# A minibinder against a bacterial response regulatory domain

A methionine sits among the leucine, valine and acidic side chains of one helix of the target, a bacterial response regulatory domain-containing protein. That helix and a nearby proline-containing loop formed the binding site.

Target sequence: MLKGRNRILIVDDEPDILLMLRVNLEAEGYETLLASDGATALRRIEEERPDLVLLDIMMPIVDGWGVLDEVGGSDSGPRVIMLSAKAGEDDVLRAWRNGADEYVTKPFDPDRLMVLVEEVLERSADDRKARRESAIAQSAEVSGEGGEP

Starting binder, 77 residues: SKKEEYFLMVKMLLSAIRRLRKKIKSPKGLKEKPILTIIVDVLDYIVDNYDLSEEELEFIYKVGLEVAKIVRELVKQ

Predicted complex (target, then binder):
Amino acid sequence: MLKGRNRILIVDDEPDILLMLRVNLEAEGYETLLASDGATALRRIEEERPDLVLLDIMMPIVDGWGVLDEVGGSDSGPRVIMLSAKAGEDDVLRAWRNGADEYVTKPFDPDRLMVLVEEVLERSADDRKARRESAIAQSAEVSGEGGEP
Amino acid sequence: SKKEEYFLMVKMLLSAIRRLRKKIKSPKGLKEKPILTIIVDVLDYIVDNYDLSEEELEFIYKVGLEVAKIVRELVKQ
């Protein structure tokens, strides 16, 4: 099976994280693009049209939330996996509500992340919508925002 | 902890290097592959068999990143 058709944009302001993720993705056969900040990420998404974005939250000027707000949830845009050092319910709910396709906490298992990348790339539009709606409902119940008194 | 984070990052990086090096095809890359394999195996052994400090794990992680750069260049050949 050839994975070289899919291009993945890696967005993180730490050069070591960019290289580590790039090595993992290239080992699986993906083509990779890098961005070290949100403005560069938005420009590369527009110009290069990656299939999926691995998107770190904490970046200067245009953070991962700003990127997600711009491109998330669009059928014509890239799929988005958020990466975060925190697994707080509010951040998770926010990511899903703004169109993320998955939310992953750091540190992450590379084998599980690579499986997730492949899964997200293969999702149908219906499966993306169903996954996001289910995740919002589940996260909202845990956080207390989903309609509990 | 930061120590546990570096440990996991090192293990993930070394695993990725092993998988990426399998894509080395050029004659130069194939000649260098055994040496790179030994380096990765030694780093992995050290991490698995010694109780390393955060600083020692960070050092190994940075060495692994340099090996990764070399392997990436050889794969592109």

All structures were computed, and every statement about binding comes from a prediction of the interface, not a measurement. Mutations always refer to the binder, which met the target through helices 1 and 3.

## The two helices along the target helix

Trial 1 tested L20V, and binding probably deteriorated. The binder's Leu20, on helix 1, had rested on target Val23, Glu26 and Ala27. The variant had no reliable docked arrangement, perhaps because the shorter valine could not span that patch.

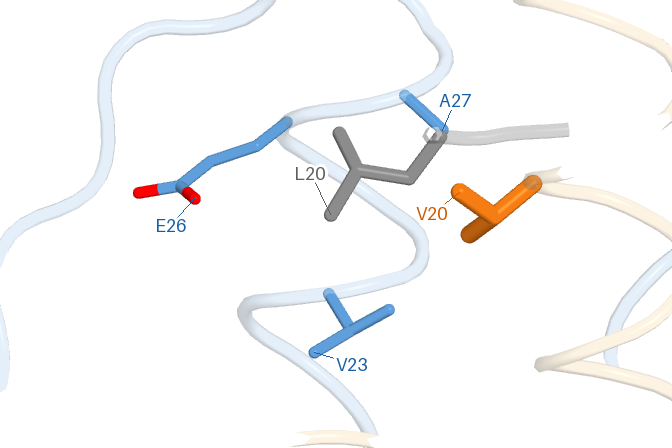
L20V beside target Val23, Glu26 and Ala27, with the old side chain gray, the new one orange and target residues blue. Here and below, any dashes link polar atoms that lie close in one sampled model; the discussion ignores those that don't recur across predictions.

After Y61F in trial 2, predicted affinity was much higher. On helix 3, Tyr61 had lain against target Asp16, whereas Phe61 settled on target Met20. The binder's Met9 also reached that methionine, and its Ala68 met target Val23. Removing the hydroxyl plausibly let the ring favor a nonpolar neighbor. This became the current lead.

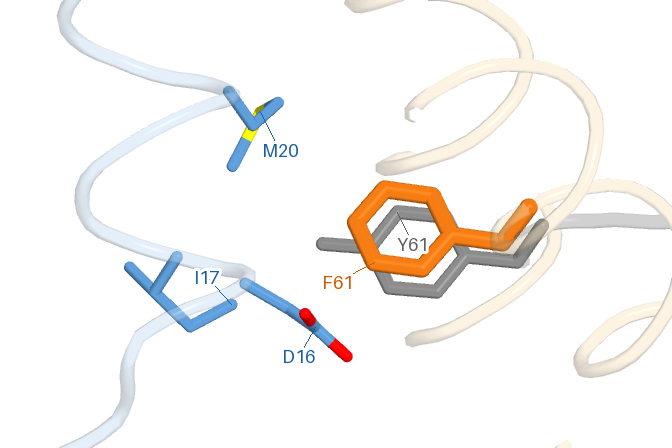
Y61F with target Asp16, Ile17 and Met20.

The L20M and L65V mutant of trial 3 was expected to bind far less avidly than the current lead. Met20 on the binder added a contact with target Val23. On helix 3, however, Leu65 had covered target Asp16, Leu19 and Met20, and valine kept only Leu19. The binder's Met9 and Arg72 also lost contacts. Thinner packing may explain the drop, though neither mutation was tested alone.

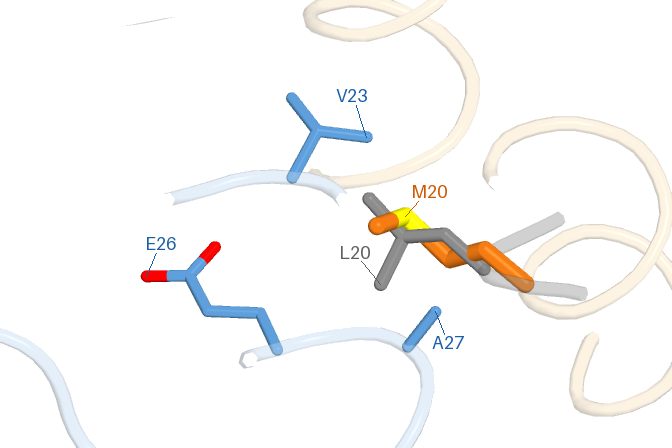
L20M with target Val23, Glu26 and Ala27.

In trial 4, A16L with K23N made for a much worse predicted binder. On helix 1, Ala16 had fitted against target Val23 and Asn24, and Lys23 against target Ala27. No dependable complex emerged, so crowding by leucine remained only a possible cause.

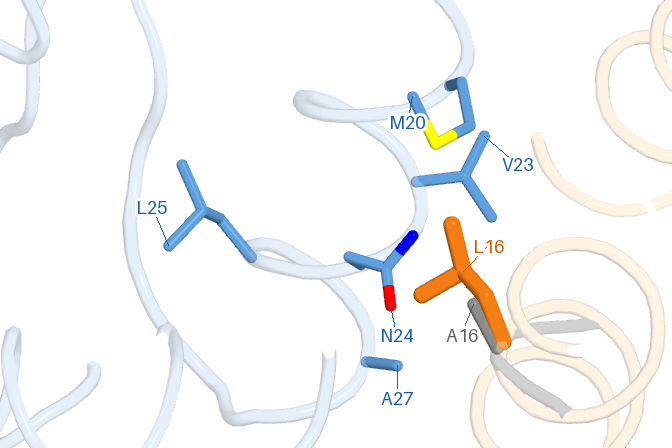
A16L laid onto the earlier design's pose, near target Met20, Val23, Asn24 and Ala27.

## The target loop and the middle of the site

With L8Y and M12G in trial 5, predicted binding went up. Leu8 on helix 1 had touched only target Pro107, while Tyr8 extended across Phe108 and Asp109 too. Gly12 gave up the methionine's packing on target Met20, Asn24, Phe108 and Pro110. Elsewhere, the binder's Glu4 reached target Pro107, its Arg19 paired with target Asp111, and its Lys23 traded packing on target Ala27 for a hydrogen bond to the Glu26 backbone. Helix 1 may have reseated, and both mutations entered the current lead.

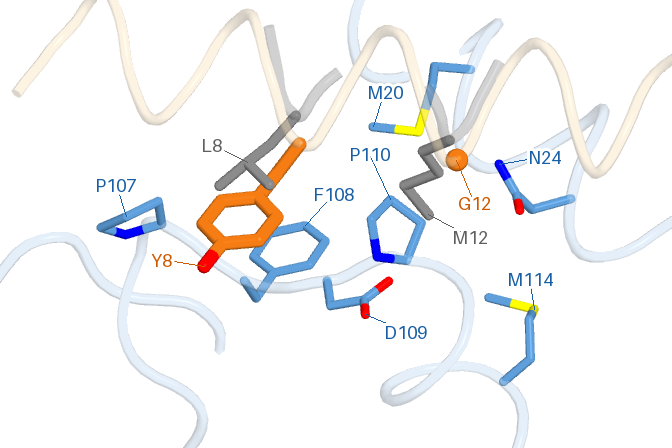
M12G and L8Y with target Met20, Asn24 and the stretch from Pro107 to Pro110.

Trial 6 combined E5D and A16Y, and modelled affinity was far lower. The binder's Glu5 had only grazed target Lys106 and Pro107, while its Ala16 sat directly on target Val23 and Asn24. The variant could not be placed with confidence, and the bulky tyrosine seemed the likelier cause.

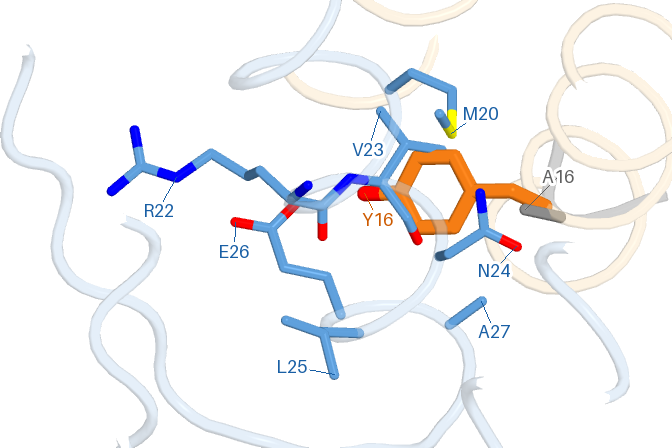
A16Y laid onto the earlier design's pose, near target Met20, Val23, Asn24 and Ala27.

For the A68L variant of trial 7, binding probably deteriorated sharply. Ala68 on helix 3 had lain against target Val23, and leucine left no credible binding geometry. This single change suggested that the position had little room beyond a methyl group.

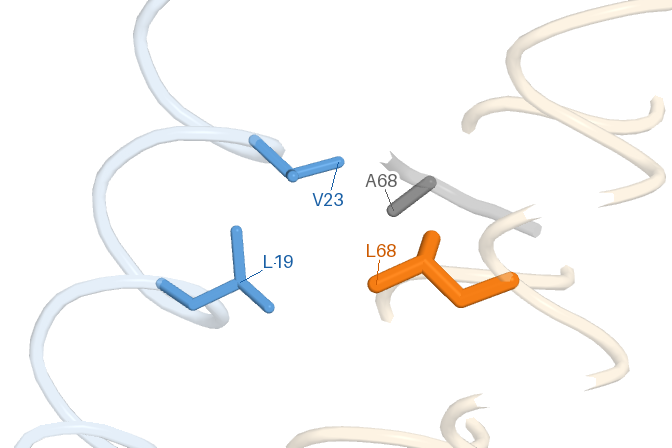
A68L with target Leu19 and Val23.

After S15K and R72E in trial 8, predicted affinity was lower. The binder's Ser15 had hardly reached target Asp111, and Lys15 formed a salt bridge with it. Arg72 on helix 3 had packed on target Arg22, Val23 and Glu26, pairing with Glu26 despite the like charge of Arg22. Glu72 swapped the attraction and repulsion and lost the packing, which may have outweighed the new bridge.

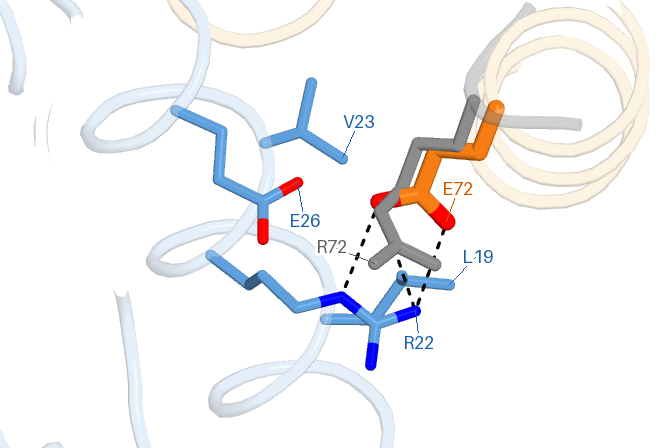
R72E with target Leu19, Arg22, Val23 and Glu26.

The A16Q and L65F mutant of trial 9 was expected to bind much less avidly. It enlarged the binder's side chains over target Val23 and Asn24 and over target Asp16, Leu19 and Met20. No trustworthy pose resulted, so crowding at either place was only an inference.

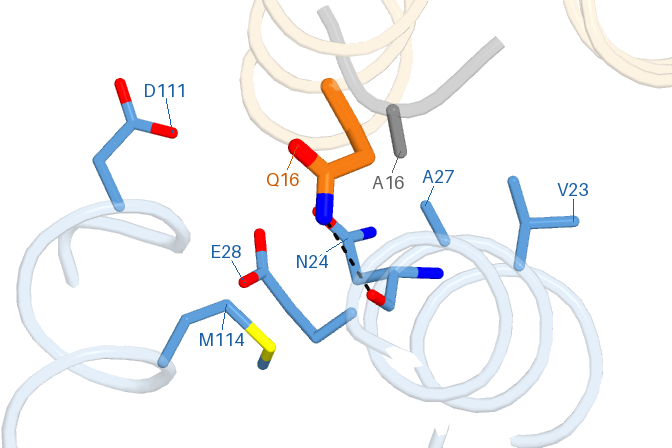
A16Q with target Val23, Asn24, Ala27 and Glu28.

In trial 10, E4W with L13S made for a worse predicted binder. Trp4 only brushed target Pro107, where Glu4 had packed. Leu13 on helix 1 had covered target Met20 and Val23, and the small, polar serine scarcely reached the surface, probably leaving that nonpolar patch less buried.

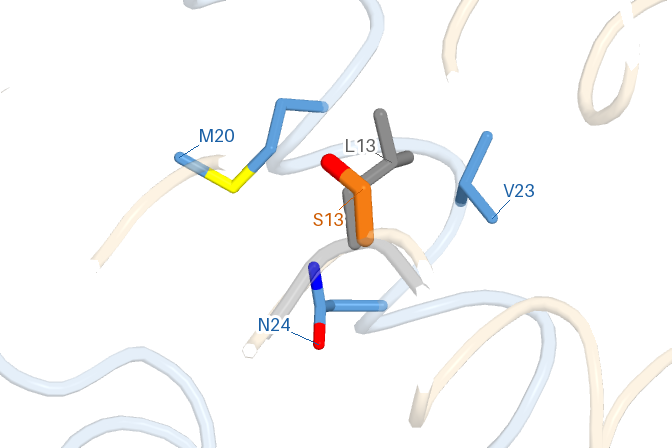
L13S with target Met20, Val23 and Asn24.

## The end of the target helix

With R19K and K23R in trial 11, predicted binding went up. The binder's Arg19 had formed salt bridges with target Glu28 and Asp111. Lys19 kept the Glu28 bridge and rested on target Ala27. Arg23 hydrogen-bonded to the backbone of both target Glu26 and Ala27, where Lys23 had reached only Glu26. Arginine's branched donor group suits the exposed carbonyls at a helix end, although the mutations were not separated. Both joined the current lead.

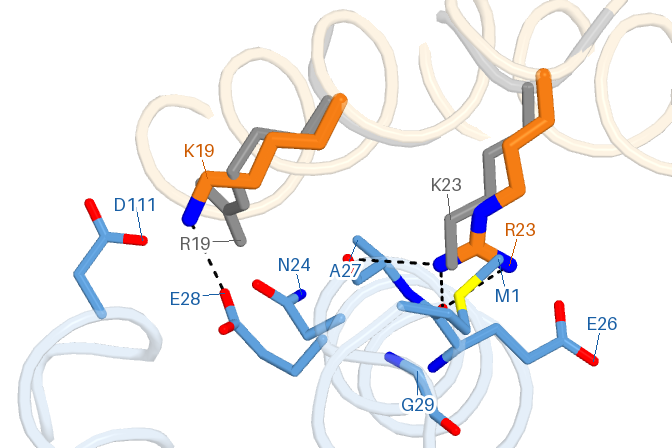
K23R and R19K with target Glu26, Ala27, Glu28 and Asp111.

Trial 12 paired L20N with R23I, and modelled affinity was far lower. Neither new residue held a lasting contact. The binder lost Leu20's packing on target Glu26 and Ala27, along with Arg23's backbone hydrogen bonds, which an isoleucine side chain cannot make.

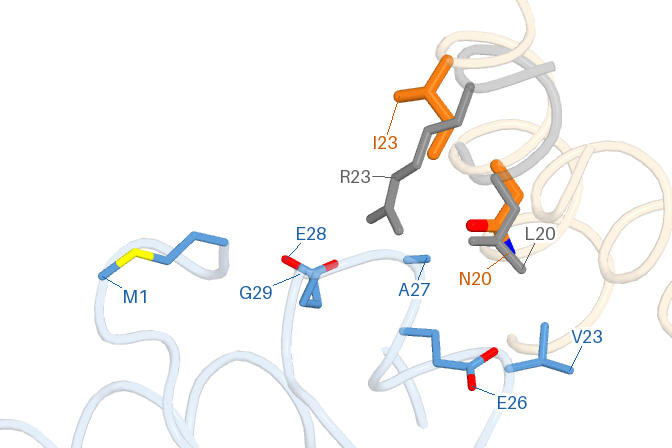
R23I and L20N with target Val23, Glu26, Ala27 and Glu28.

For the S15R and L20F variant of trial 13, binding probably deteriorated. Arg15 made the salt bridge to target Asp111 that serine could not. Phe20 stayed on target Glu26 but lost Ala27, suggesting that a flat ring fitted there less well than leucine.

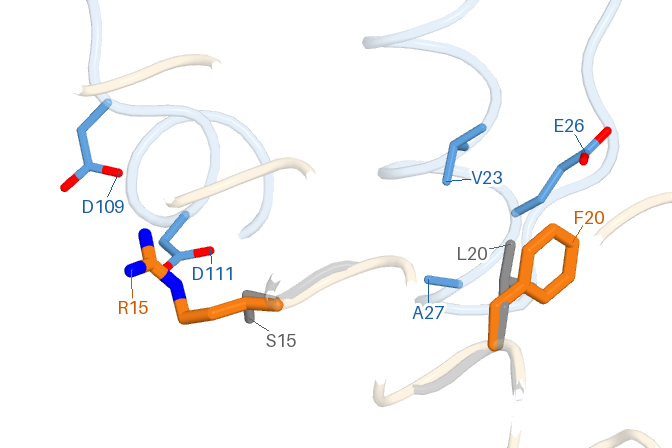
L20F and S15R with target Glu26, Ala27 and Asp111.

## Helix 3 and its neighbors on helix 1

After L65F and R72T in trial 14, predicted affinity was lower. Phe65 kept target Leu19 but exchanged Asp16 and Met20 for Val23. Thr72 retained none of arginine's contacts. The binder's Leu13 also left target Met20, and its Lys2 and Tyr6 found target Glu14 and Asp16, suggesting a shifted pose.

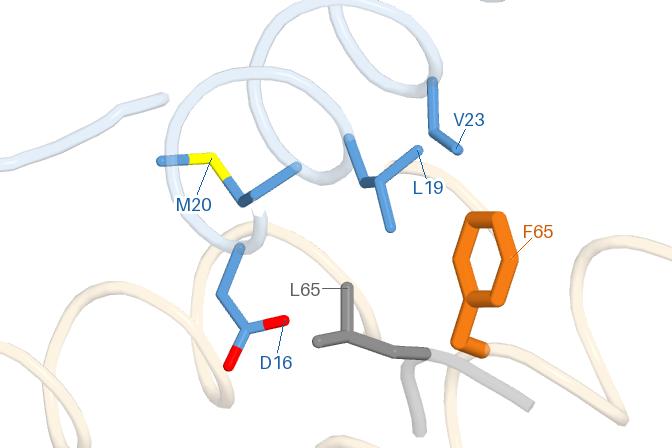
L65F with target Asp16, Leu19, Met20 and Val23.

The Y8M mutant of trial 15 was expected to bind about as avidly as the current lead. Methionine covered target Phe108 and Asp109, as tyrosine had, and also touched Pro107. An aromatic ring therefore seemed unnecessary here. Tyr8 was retained.

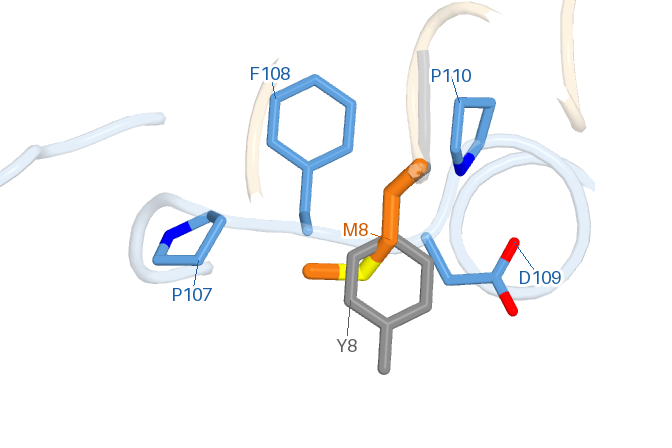
Y8M with target Pro107, Phe108, Asp109 and Pro110.

In trial 16, A16K with F61M made for a much worse predicted binder. Lys16 formed salt bridges with target Glu28 and Asp111 but left Val23. Met61 lost the ring's contact with target Met20 and only skimmed Asp16. The binder's Leu13 also left Met20, and its Tyr8 came off the target loop. The new charge pairs apparently did not repay the lost packing.

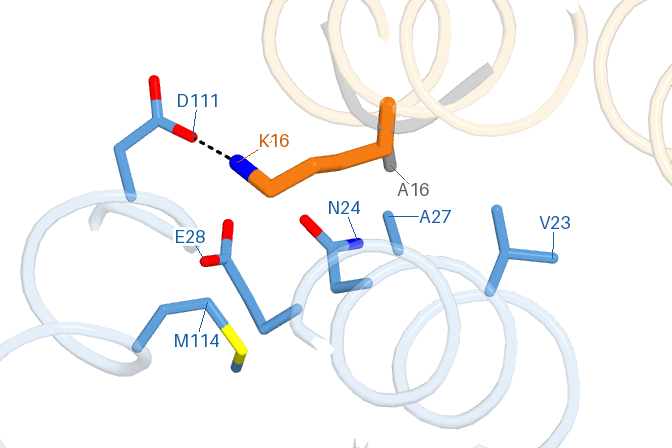
A16K with target Val23, Asn24, Glu28 and Asp111.

With E4Y and L65P in trial 17, predicted binding fell steeply. Tyr4 hardly met target Pro107, on which Glu4 had rested. Pro65 kept target Leu19 but lost Asp16 and Met20, and proline may also have distorted helix 3. Several helix 1 contacts disappeared, although the binder's Tyr6 gained a hydrogen bond to target Asp16.

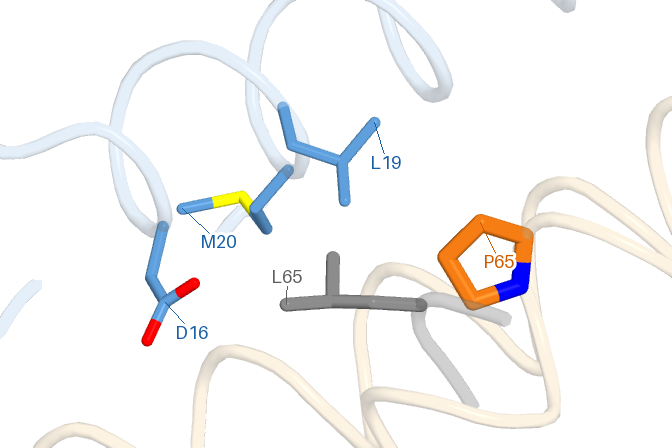
L65P with target Asp16, Leu19 and Met20.

## The assembled interface

The best design was the one from trial 11, carrying L8Y, M12G, R19K, K23R and Y61F. Its interface was modelled with confidence, and it was predicted to bind far better than the starting design.

Final binder: SKKEEYFYMVKGLLSAIRKLRKRIKSPKGLKEKPILTIIVDVLDYIVDNYDLSEEELEFIFKVGLEVAKIVRELVKQ

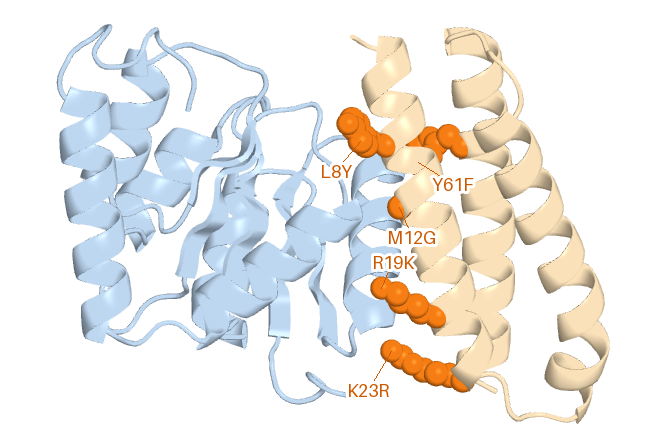
The final complex, with the target pale blue, the binder pale orange and side chains that differ from the start as orange spheres.

The predictions favored nonpolar cover over target Leu19, Met20 and Val23, supplied by the binder's Phe61, Met9, Leu13 and Leu65, with small alanines at binder positions 16 and 68. Toward the target helix's end, they favored the binder's Leu20 on Glu26 and Ala27, its Lys19 paired with Glu28, its Arg23 bonded to the backbone and its Arg72 paired with Glu26. Over the target loop, tyrosine or methionine served at binder position 8, alongside Gly12.

They disfavored enlarging either alanine, replacing the leucines at binder positions 13, 20 and 65, and removing Arg72, although most of that evidence came from paired mutations. Added salt bridges to target Asp111 never made up for the packing lost in the same variant.